# Building a Binder for an Arginine-Studded Helical Surface

The target is a transcriptional regulator NrdR family protein from Methylobacteriaceae, possibly one domain of it. Its binding site is mostly helical and poses a mixed chemical problem: many arginines, which favor acidic partners, surround a small greasy patch, which favors nonpolar ones. A binder has to satisfy both at once. Everything here, structures and binding effects alike, is a computed prediction, and nothing has been measured in a laboratory.

Target sequence: MICPKCSSDTRVIDSRPHEDDSGVIRRRRECVACGHRFVTQEGTINIAGMRAKRRRAQAAYLARLDPAVKAARVAASNLRRDAKTEAGETGRPLVEVLRAWNLPPAASSSQRSPA

Starting binder sequence: SRERVRRIFEQLREVLLGNYFSDDELEDLFEDALSYFPNNSLEIIFEEDGTVVYILTVIEDGRRFTLRVVAGPDGLVREAEFREEPQ

A model of the two together, with the target as the first chain:
Amino acid sequence: MICPKCSSDTRVIDSRPHEDDSGVIRRRRECVACGHRFVTQEGTINIAGMRAKRRRAQAAYLARLDPAVKAARVAASNLRRDAKTEAGETGRPLVEVLRAWNLPPAASSSQRSPA
Amino acid sequence: SRERVRRIFEQLREVLLGNYFSDDELEDLFEDALSYFPNNSLEIIFEEDGTVVYILTVIEDGRRFTLRVVAGPDGLVREAEFREEPQ
């Protein structure tokens, strides 16, 4: 398994059964060159458990947002759902509709990363 | 065609970078974009700090096109990098 950041070799530093999917082994890996750590799954993958864990983390983050910022993000998601309907009706790629509609409409409340 | 891959991947990069998306929105967007190309794959890498890395690959007309998208636990797309190389 190669590093997703720099393509160098990686090593396993931990292995354990997946919390939410008993047929999957979750492995922590570390890049030998840059020290980047990431998780891989081994076996026939059902990613529903990993998605559920991340969905819970996102929900916890959203619960801490200022109500106005949260409302703006909900409004943007609603417009993107409308764009998905339009893409399906017209046969256009969804990304093309999003770009044509200038979505997402609002910048984040935090600093943008450089390049 | 190669030009269509470039157009769609550049549009993805432009729409995503620096903006907030839910995981469902990202997966829908990527699955839709990849559906236009028969030789495609989507890899999803869950990192320990709650970061998710999406790697989109399309092989078209002897070239490999890759879009790497990095989303934080807050839904912010922090990185979106497009590369192409000979197959």
């Amino acid at each position: 398994m190669i590093c997703p950041k720099c393509s160098s070799d990686t090593r396993v530093i931990d292995s354990r059964p997946h919390e939410d999917d008993s047929g999957v082994i979750r492995r922590r890996r570390e890049c030998v060159a840059c020290g980047h750590r990431f998780v891989t799954q081994e076996g026939t993958i059902n990613i529903a458990g990993m998605r559920a864990k991340r969905r819970r983390a996102q929900a916890a983050y959203l619960a801490r947002l200022d109500p106005a910022v949260k409302a703006a993000r909900v409004a943007a998601s609603n417009l993107r759902r409308d764009a998905k309907t339009e893409a399906g009706e017209t046969g256009r790629p969804l990304v093309e509709v999003l770009r044509a509609w200038n979505l997402p409409p609002a910048a984040s409340s935090s600093q943008r990363s450089p390049a | 065609s190669r030009e269509r891959v470039r157009r769609i991947f550049e549009q993805l990069r432009e729409v995503l970078l620096g903006n907030y998306f839910s995981d469902d929105e990202l997966e829908d967007l990527f699955e839709d974009a990849l559906s236009y190309f028969p030789n495609n794959s989507l890899e999803i890498i869950f990192e320990e700090d709650g970061t998710v890395v999406y790697i989109l690959t399309v092989i078209e007309d002897g070239r490999r096109f890759t879009l790497r998208v990095v989303a934080g636990p807050d839904g912010l797309v922090r990185e979106a990098e497009f590369r192409e190389e000979p197959q």

In the starting model, the binder's helix 2 carries a row of acids. Asp23, Asp24, Glu25, Glu27 and Asp28 form salt bridges with target Arg54, Arg55, Arg80, Arg51 and Lys84. Binder Leu29, with Leu12 and Val15 from helix 1, covers target Leu94, Val95 and Leu98. Binder Phe46, on strand 1, lies against target Met50 and Arg54.

## Helix 2 and the strands near Arg54

Problem: Would Arg4Val + Glu25Lys + Glu47Arg + Arg68Lys, spread over helix 1, helix 2 and two strands, tighten or loosen the predicted grip on the target?

Solution: Loosen it, by a large predicted margin, so the starting binder remains the best design so far. Glu25 had a salt bridge with target Arg80 and a hydrogen bond to Ser77. The new model has no reliable placement, so its contacts can't be read. Lys25 would probably repel Arg80, but the substitutions came together and the blame can't be assigned.

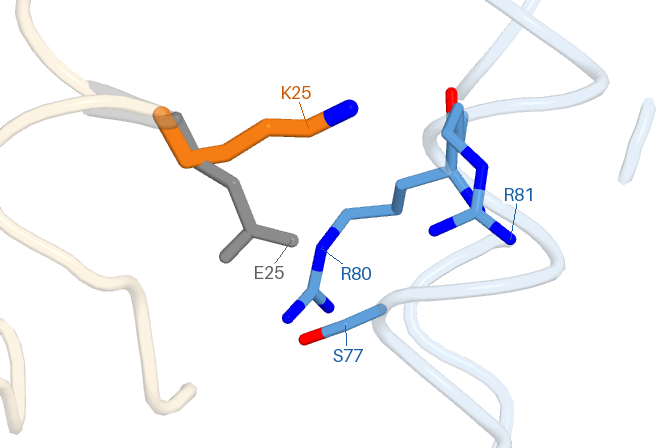
Glu25Lys laid onto the earlier pose, with the old side chain gray, the new one orange, and target Ser77, Arg80 and Arg81 blue. The close-ups each come from a single predicted structure, whose polar contacts are dashed; the discussion ignores those that don't recur across predictions.

Problem: Does Glu48Tyr + Val52Leu + Ala71Leu + Pro73Ala, all on the strand side, undermine what the best design so far already does well against the target?

Solution: No, it is predicted to keep pace, without improving enough to be carried forward. Leu52 still lies against target Arg54, as Val52 did, and Leu71 now joins it. Binder Phe46 loses its own contact with Arg54. One nonpolar contact perhaps stands in for another.

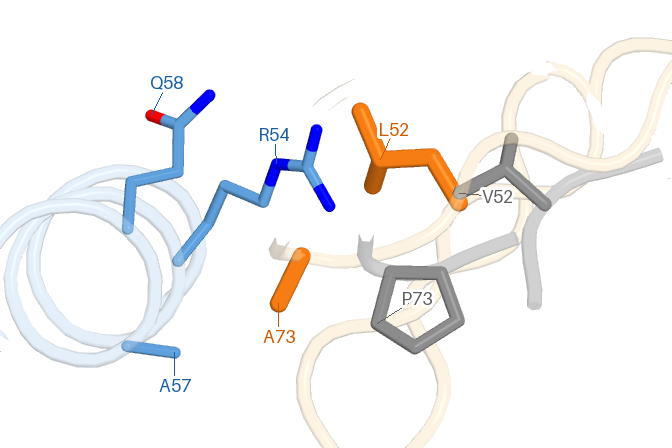
Val52Leu and Pro73Ala beside target Arg54, Ala57 and Gln58.

Problem: Glu14Val + Asn19Glu + Phe46Leu + Glu48Tyr: keep or toss, binding-wise?

Solution: Either; predicted binding is about the same, and the best design so far stays. Val14 gives up Glu14's salt bridge with target Arg99 but still rests on that residue, while binder Gln11 moves off it. Glu19 only grazes Arg80. Leu46 keeps Phe46's contacts with Met50 and Arg54, probably because it is also nonpolar.

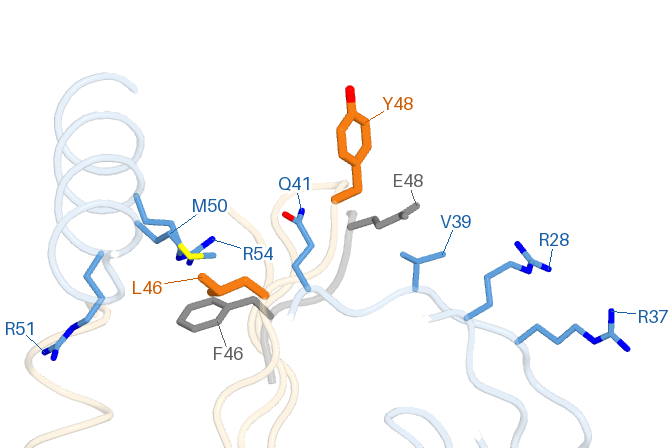
Phe46Leu and Glu48Tyr, with target residues including Met50, Arg51 and Arg54.

Problem: Relative to the best design so far, would Glu27Tyr + Tyr36Ile + Phe46Tyr + Arg68Val be expected to raise or lower binding to the target?

Solution: Lower it, most likely, and by a lot; the design is dropped. Glu27 had a salt bridge with target Arg51, and Tyr36 had a hydrogen bond to the backbone of Gly91. The new model finds no dependable pose. Neither new side chain can fully replace what was there: Tyr27 lacks the acid's charge, and Ile36 can't hydrogen-bond. That may contribute, though no single substitution is isolated.

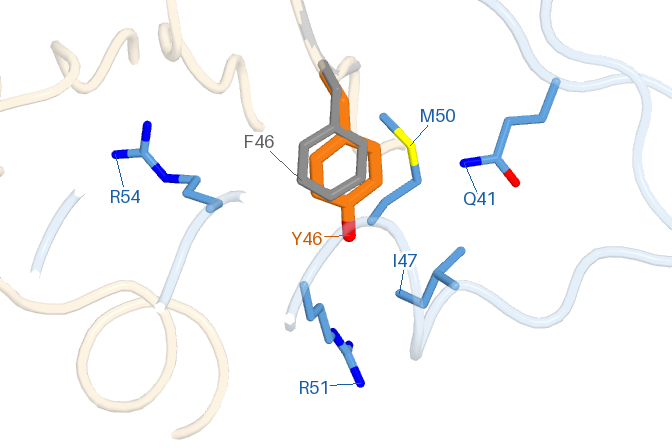
Phe46Tyr laid onto the earlier pose, near target Ile47, Met50, Arg51 and Arg54.

Problem: Would Asp24Glu, a lone substitution on helix 2, tighten or loosen the predicted grip on the target?

Solution: Neither, likely; the best design so far is unchanged. Asp24's salt bridge with target Arg55 fades to a light touch from Glu24, while binder Ile45 settles against target Pro4. The acidic charge is retained, which may be why so little changes.

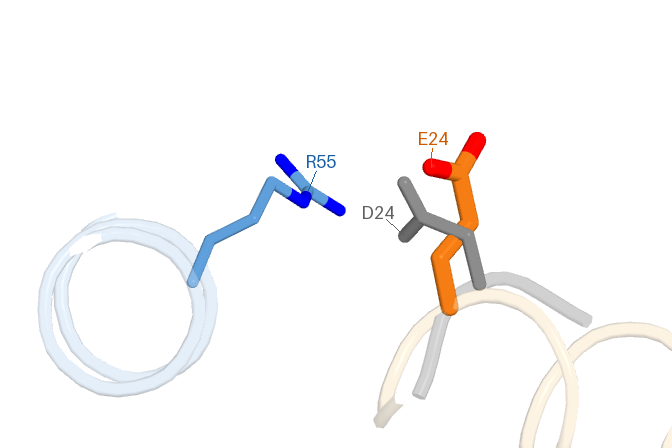
Asp24Glu beside target Arg55.

## Around Leu94, Val95 and Leu98

Problem: Does Tyr20Asp + Glu27Tyr + Leu29Phe + Ile45Leu undermine what the best design so far already does well against the target?

Solution: Yes, it is predicted to undermine it, and the design is not kept. Phe29 still meets target Leu94 and Leu98 but loses Val95, as does binder Val15. Tyr27 lies against Arg51 without Glu27's salt bridge, although binder Asp24 gains one there. Asp20 keeps Tyr20's contacts, and Leu45 reaches Pro4. The lost charge at position 27 may matter, but the group hides each share.

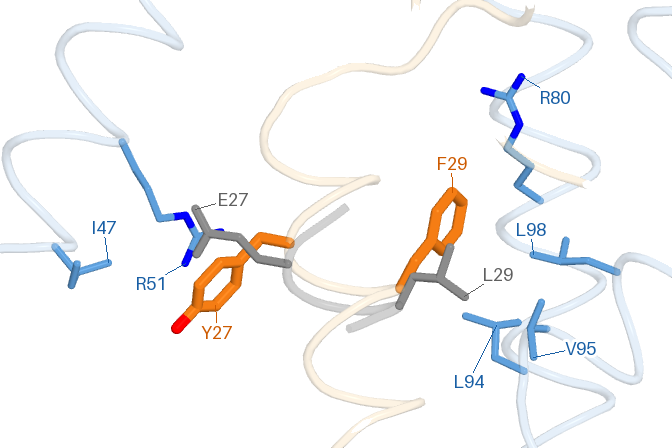
Glu27Tyr and Leu29Phe, with target residues including Arg51, Leu94, Val95 and Leu98.

Problem: Asp32Phe, alone near the end of helix 2: keep or toss, binding-wise?

Solution: Toss; binding is predicted to worsen greatly. Asp32's side chain had hydrogen-bonded to the backbone of target Leu94 while resting against that residue. With Phe32 the model has no trustworthy pose. Phenylalanine's side chain can't make that hydrogen bond, a likely reason for the loss. Here the substitution stands alone, so the predicted effect belongs to it.

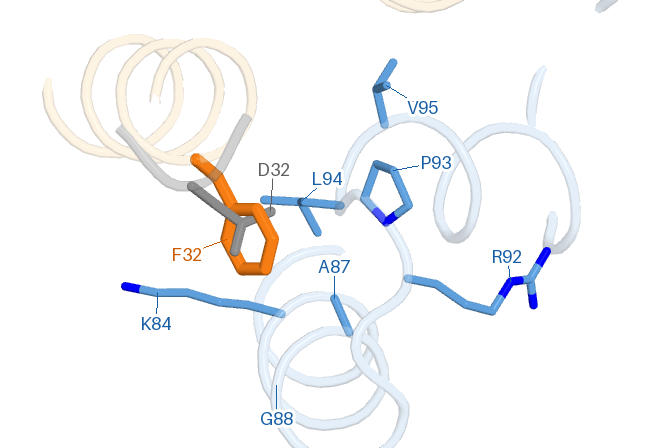
Asp32Phe, with target residues including Arg92, Pro93, Leu94 and Val95.

Problem: Relative to the best design so far, would Glu25Asp + Tyr36Val + Ile45Met + Thr51Asp be expected to raise or lower binding to the target?

Solution: Lower it, most likely, so nothing is carried forward. Asp25 is still acidic but only brushes target Ser77 and Arg80, perhaps because it is shorter than Glu25. Val36 loses Tyr36's hydrogen bond to the Gly91 backbone and its contact with Pro93. New contacts from binder Ile8 to Val95 and Glu14 to Arg99 don't offset the predicted loss.

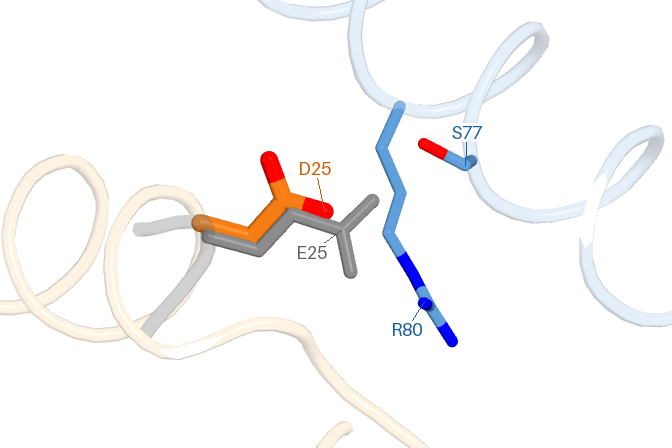
Glu25Asp beside target Ser77 and Arg80.

Problem: Would Phe21Trp, in the loop before helix 2, tighten or loosen the predicted grip on the target?

Solution: Tighten it; this becomes the best design so far. Phe21 lay against target Arg80. Trp21 does too, and also reaches Leu98. Tryptophan's larger aromatic surface probably helps it cover both, and since nothing else changed, the predicted gain belongs to this substitution.

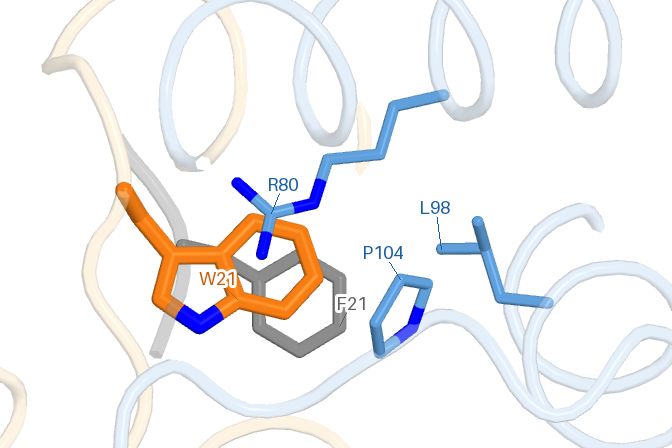
Phe21Trp beside target Arg80, Leu98 and Pro104.

Problem: Does Leu29Phe + Arg64Gln + Arg83Met + Glu85Lys undermine what the best design so far, now with Trp21, already does well against the target?

Solution: Yes, it is predicted to weaken binding, and Trp21 goes forward without these changes. Phe29 holds on to target Leu94, Val95 and Leu98, and Met83 finds Ser7. Gln64 loses Arg64's faint contact with Asp9, and binder Tyr36 loses its hydrogen bond to the Gly91 backbone. The contacts don't show which change is responsible.

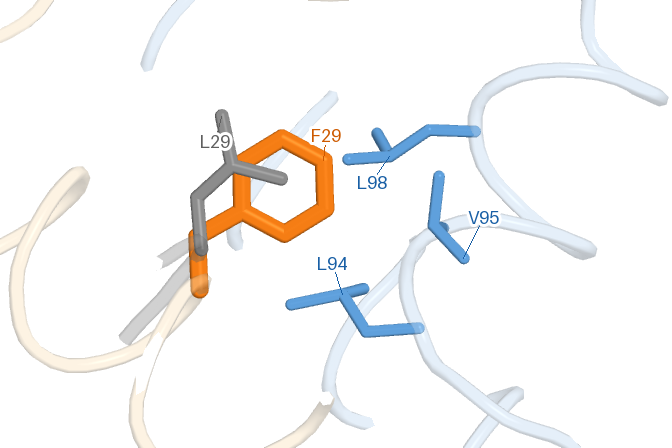
Leu29Phe beside target Leu94, Val95 and Leu98.

Problem: Leu12Phe + Val15Leu + Glu43Ala + Phe65Asn, centered on helix 1: keep or toss, binding-wise?

Solution: Toss; predicted binding worsens. The pose shifts. Phe12 still covers target Val95, but Leu15 keeps only Leu98, where Val15 also met Val95 and Arg99. Binder Gln11 leaves Val95, Tyr36 loses Gly91, and Ala43 loses Glu43's contact with Met1. The larger side chains on helix 1 may fit less well, though the other changes cloud this.

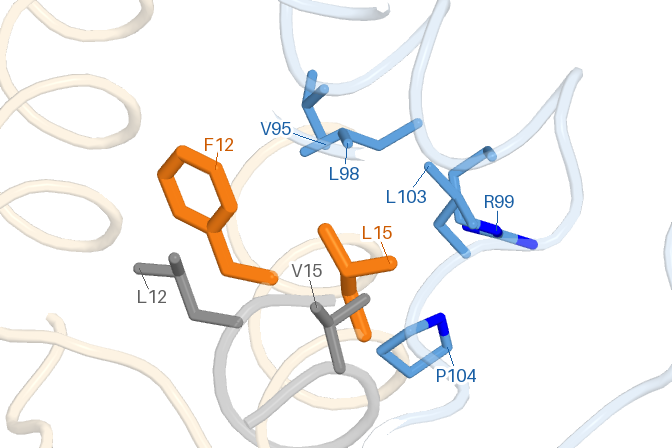
Leu12Phe and Val15Leu, with target residues including Val95, Leu98 and Arg99.

## The Gly91 loop and helix 1

Problem: Relative to the best design so far, would Tyr20His + Tyr36Arg + Glu47Arg + Val52Ala be expected to raise or lower binding to the target?

Solution: Raise it, most likely; all four substitutions are carried forward. Arg36 hydrogen-bonds to the backbones of target Gly91 and Arg92, where Tyr36 reached only Gly91's, and it still rests on Pro93. His20 keeps Tyr20's contacts with Arg73 and Arg80, Ala52 stays against Arg54, and Arg47 has no lasting contact. The pose also shifts. Arginine's several hydrogen-bonding groups may help at position 36, but the gain belongs to the set.

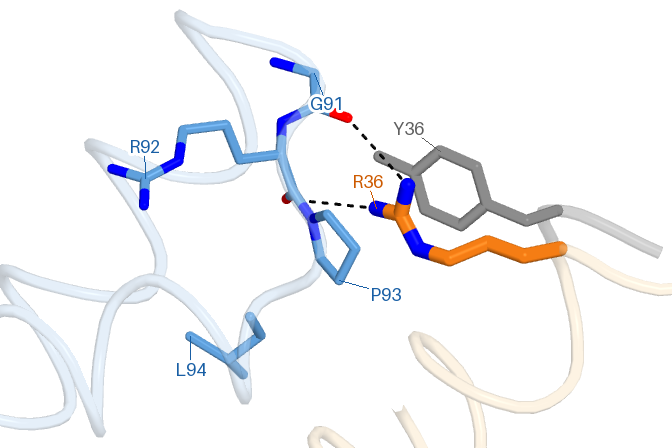
Tyr36Arg beside target Gly91, Arg92, Pro93 and Leu94.

Problem: Would Gln11Leu, on helix 1, tighten or loosen the predicted grip on the target?

Solution: Neither, likely; Gln11 stays in the best design so far. Leu11 keeps the contacts with target Val95 and Arg99. Binder Asn19 and Trp21 gain Pro104, and Glu43 gains a salt bridge with Arg26, while Val15 loses Arg99. This position seems to tolerate either a polar or a nonpolar side chain of similar size.

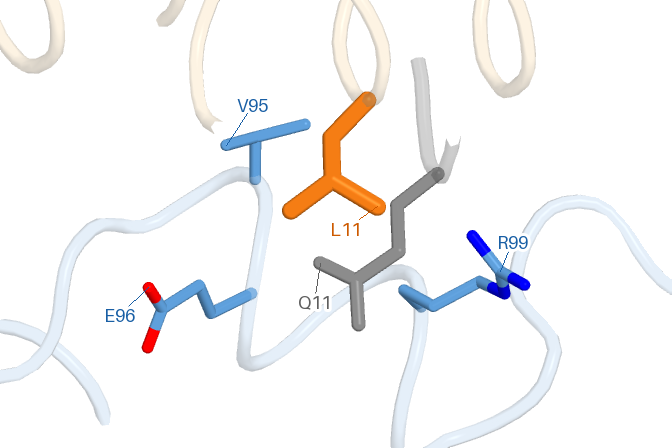
Gln11Leu beside target Val95, Glu96 and Arg99.

## The arginine row and the strand contacts

Problem: Does Asp23Glu + Asp24Pro + Glu27Arg + Leu29Val, all on helix 2, undermine what the best design so far already does well against the target?

Solution: Yes, severely, according to the prediction, so the design is set aside. Asp23, Asp24 and Glu27 had salt bridges with target Arg54, Arg55 and Arg51, and Leu29 covered the greasy patch. The new model offers no reliable arrangement. Arg27 would put like charge near Arg51, a plausible part of the problem, but not a proven one.

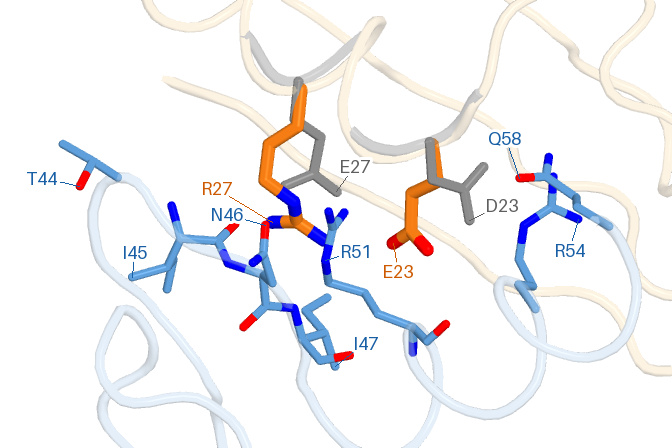
Asp23Glu and Glu27Arg laid onto the earlier pose, with target residues including Arg51, Arg54 and Gln58.

Problem: Glu25Arg + Glu31Ile + Ala52Asn + Pro73Ser: keep or toss, binding-wise?

Solution: Toss; binding is predicted to fall sharply. Glu25 had paired with target Arg80 and hydrogen-bonded to Ser77, and Ala52 had rested on Arg54. No confident placement survives. Arg25 would likely repel Arg80, though the other substitutions may share the blame.

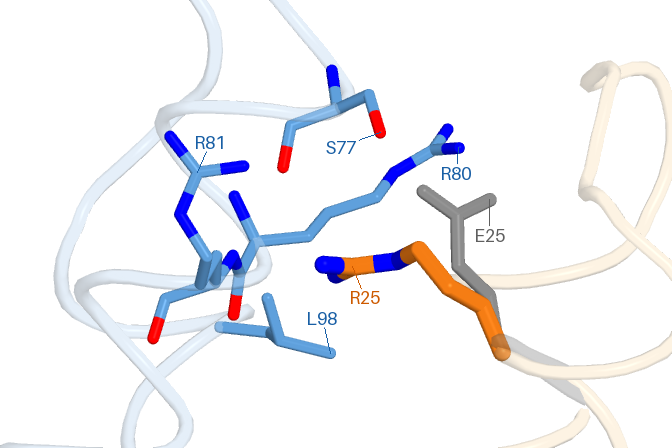
Glu25Arg laid onto the earlier pose, near target Ser77, Arg80, Arg81 and Leu98.

Problem: Relative to the best design so far, would Gln11Phe + Glu14Gln + Phe46Lys + Asp74Pro be expected to raise or lower binding to the target?

Solution: Lower it, most likely, and substantially; none of it is kept. Phe46 had covered target Met50 and Arg54, Glu14 had a salt bridge with Arg99, and Asp74 lay against Tyr61. The model can't settle on a pose. Lys46 would bring positive charge toward Arg54, which may hurt, but its effect isn't separated from the rest.

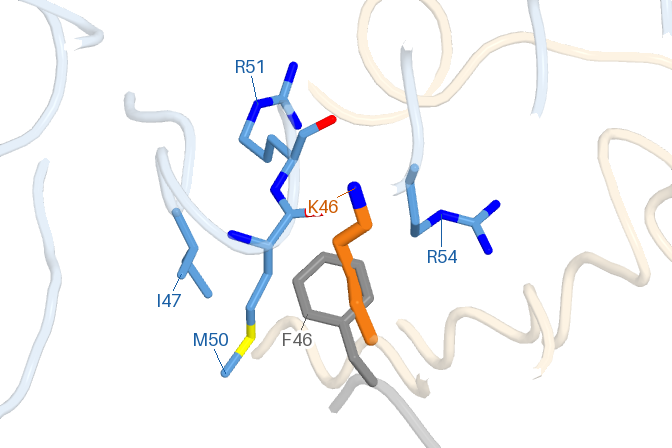
Phe46Lys laid onto the earlier pose, near target Ile47, Met50, Arg51 and Arg54.

Problem: Would Asp24Leu + Glu31Leu + Asp32Glu + Phe46Leu tighten or loosen the predicted grip on the target?

Solution: Loosen it; the best design so far holds its place. Leu24 only skims target Arg55, and Leu46 keeps Met50 but loses Arg54. Glu32 preserves the hydrogen bond to the Leu94 backbone and adds contact with Pro93, while Leu31 touches nothing steadily. The pose shifts too. Removing the acid at position 24 is one possible cause.

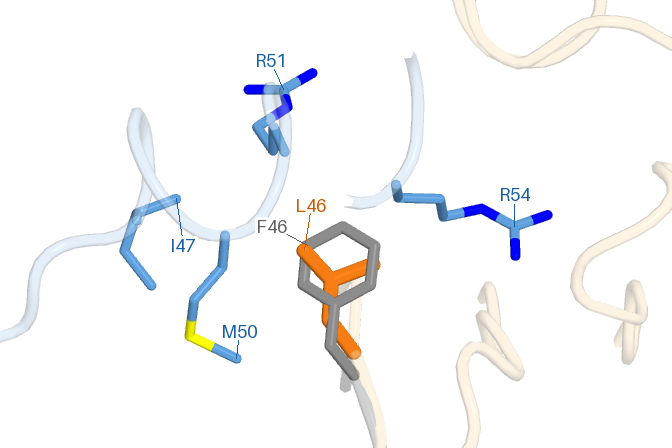
Phe46Leu beside target Ile47, Met50, Arg51 and Arg54.

## The loop beside Ser77

Problem: Does Ser22Thr, just before helix 2, undermine what the best design so far already does well against the target?

Solution: No, it is predicted to keep pace, and Ser22 remains. Ser22 had a slight contact with target Gln58; Thr22 has an equally slight one with Ser77. Binder Glu25 comes to rest on Ser77 and Arg80. The swap is a small one between two hydroxyl side chains, in line with the small effect.

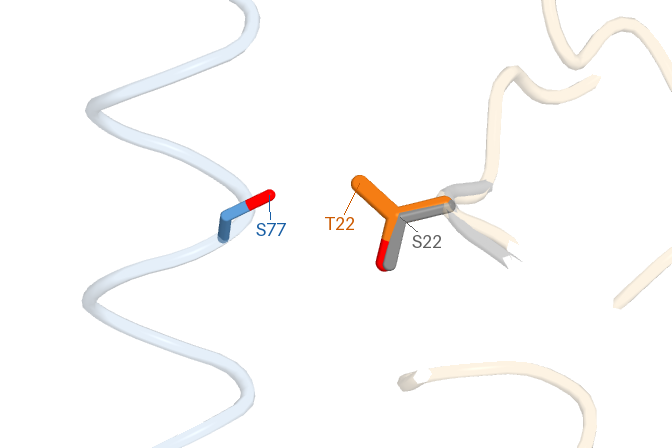
Ser22Thr beside target Ser77, with the old binder laid onto the new pose.

Problem: Arg2Leu + Ser22Leu + Phe30Leu + Glu79Ala: keep or toss, binding-wise?

Solution: Keep; binding is predicted to improve, and all four substitutions join the best design so far. Leu22 lightly meets target Gln58, Leu62 and Ser77, where Ser22 met only Gln58. The pose shifts, and binder Glu25 rests on Ser77 again. Positions 2, 30 and 79 have no steady target contact before or after. Leu22's larger nonpolar surface may help, but the contacts don't divide the credit.

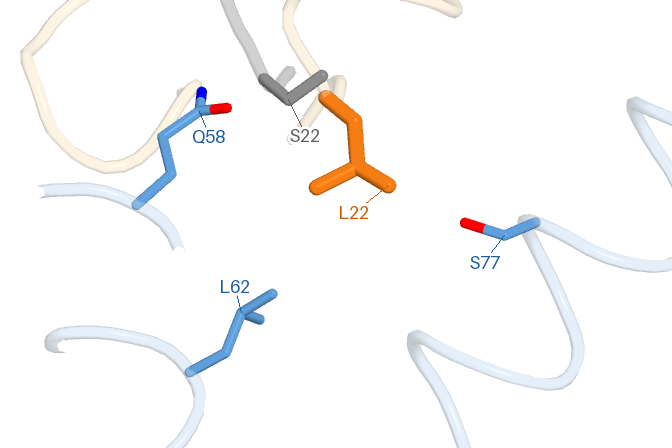
Ser22Leu beside target Gln58, Leu62 and Ser77.

## The complete interface

This last design is the best overall, and its predicted binding is far better than the starting binder's. It combines Phe21Trp with the two groups of four carried forward. The acidic row and the greasy center remain from the start, and His20 now also hydrogen-bonds to target Arg73.

Final binder sequence: SLERVRRIFEQLREVLLGNHWLDDELEDLLEDALSRFPNNSLEIIFREDGTAVYILTVIEDGRRFTLRVVAGPDGLVRAAEFREEPQ

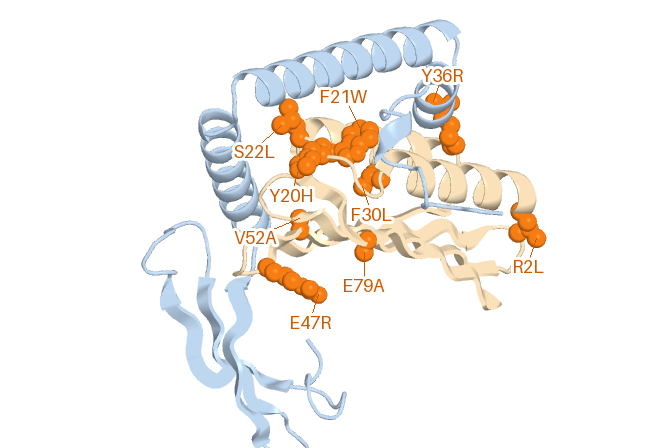
The whole final complex, with the target pale blue, the binder pale orange, and side chains that differ from the start as orange spheres.

## What this target wants from a binder

The predictions favor acids on helix 2 facing the target's basic residues: Asp23 for Arg54, Asp24 for Arg55, Glu25 for Arg80, Glu27 for Arg51 and Asp28 for Lys84. Position 24 tolerates glutamate. Lysine or arginine at 25, and arginine at 27, appear only in designs that fare far worse, so positive charge there is best avoided, though those designs carried other changes too.

Position 32 needs a side chain that can hydrogen-bond to the Leu94 backbone. Phenylalanine there is the clearest single loss. Glutamate keeps the bond, but was tried only in a weaker group.

For the greasy patch, the predictions favor keeping Leu12, Val15 and Leu29. Larger replacements appear only in weaker groups, so their individual cost is uncertain. Position 21 wants a broad aromatic, with tryptophan the clearest single gain. Position 11 accepts glutamine or leucine.

Position 36 does well with arginine, which reaches the Gly91 and Arg92 backbones; isoleucine and valine there came only with losses. At position 46 a nonpolar side chain looks suitable: phenylalanine is the safe choice, leucine gave mixed results, and lysine is best avoided. Leucine at 22 is promising, but its share of the final gain remains unresolved.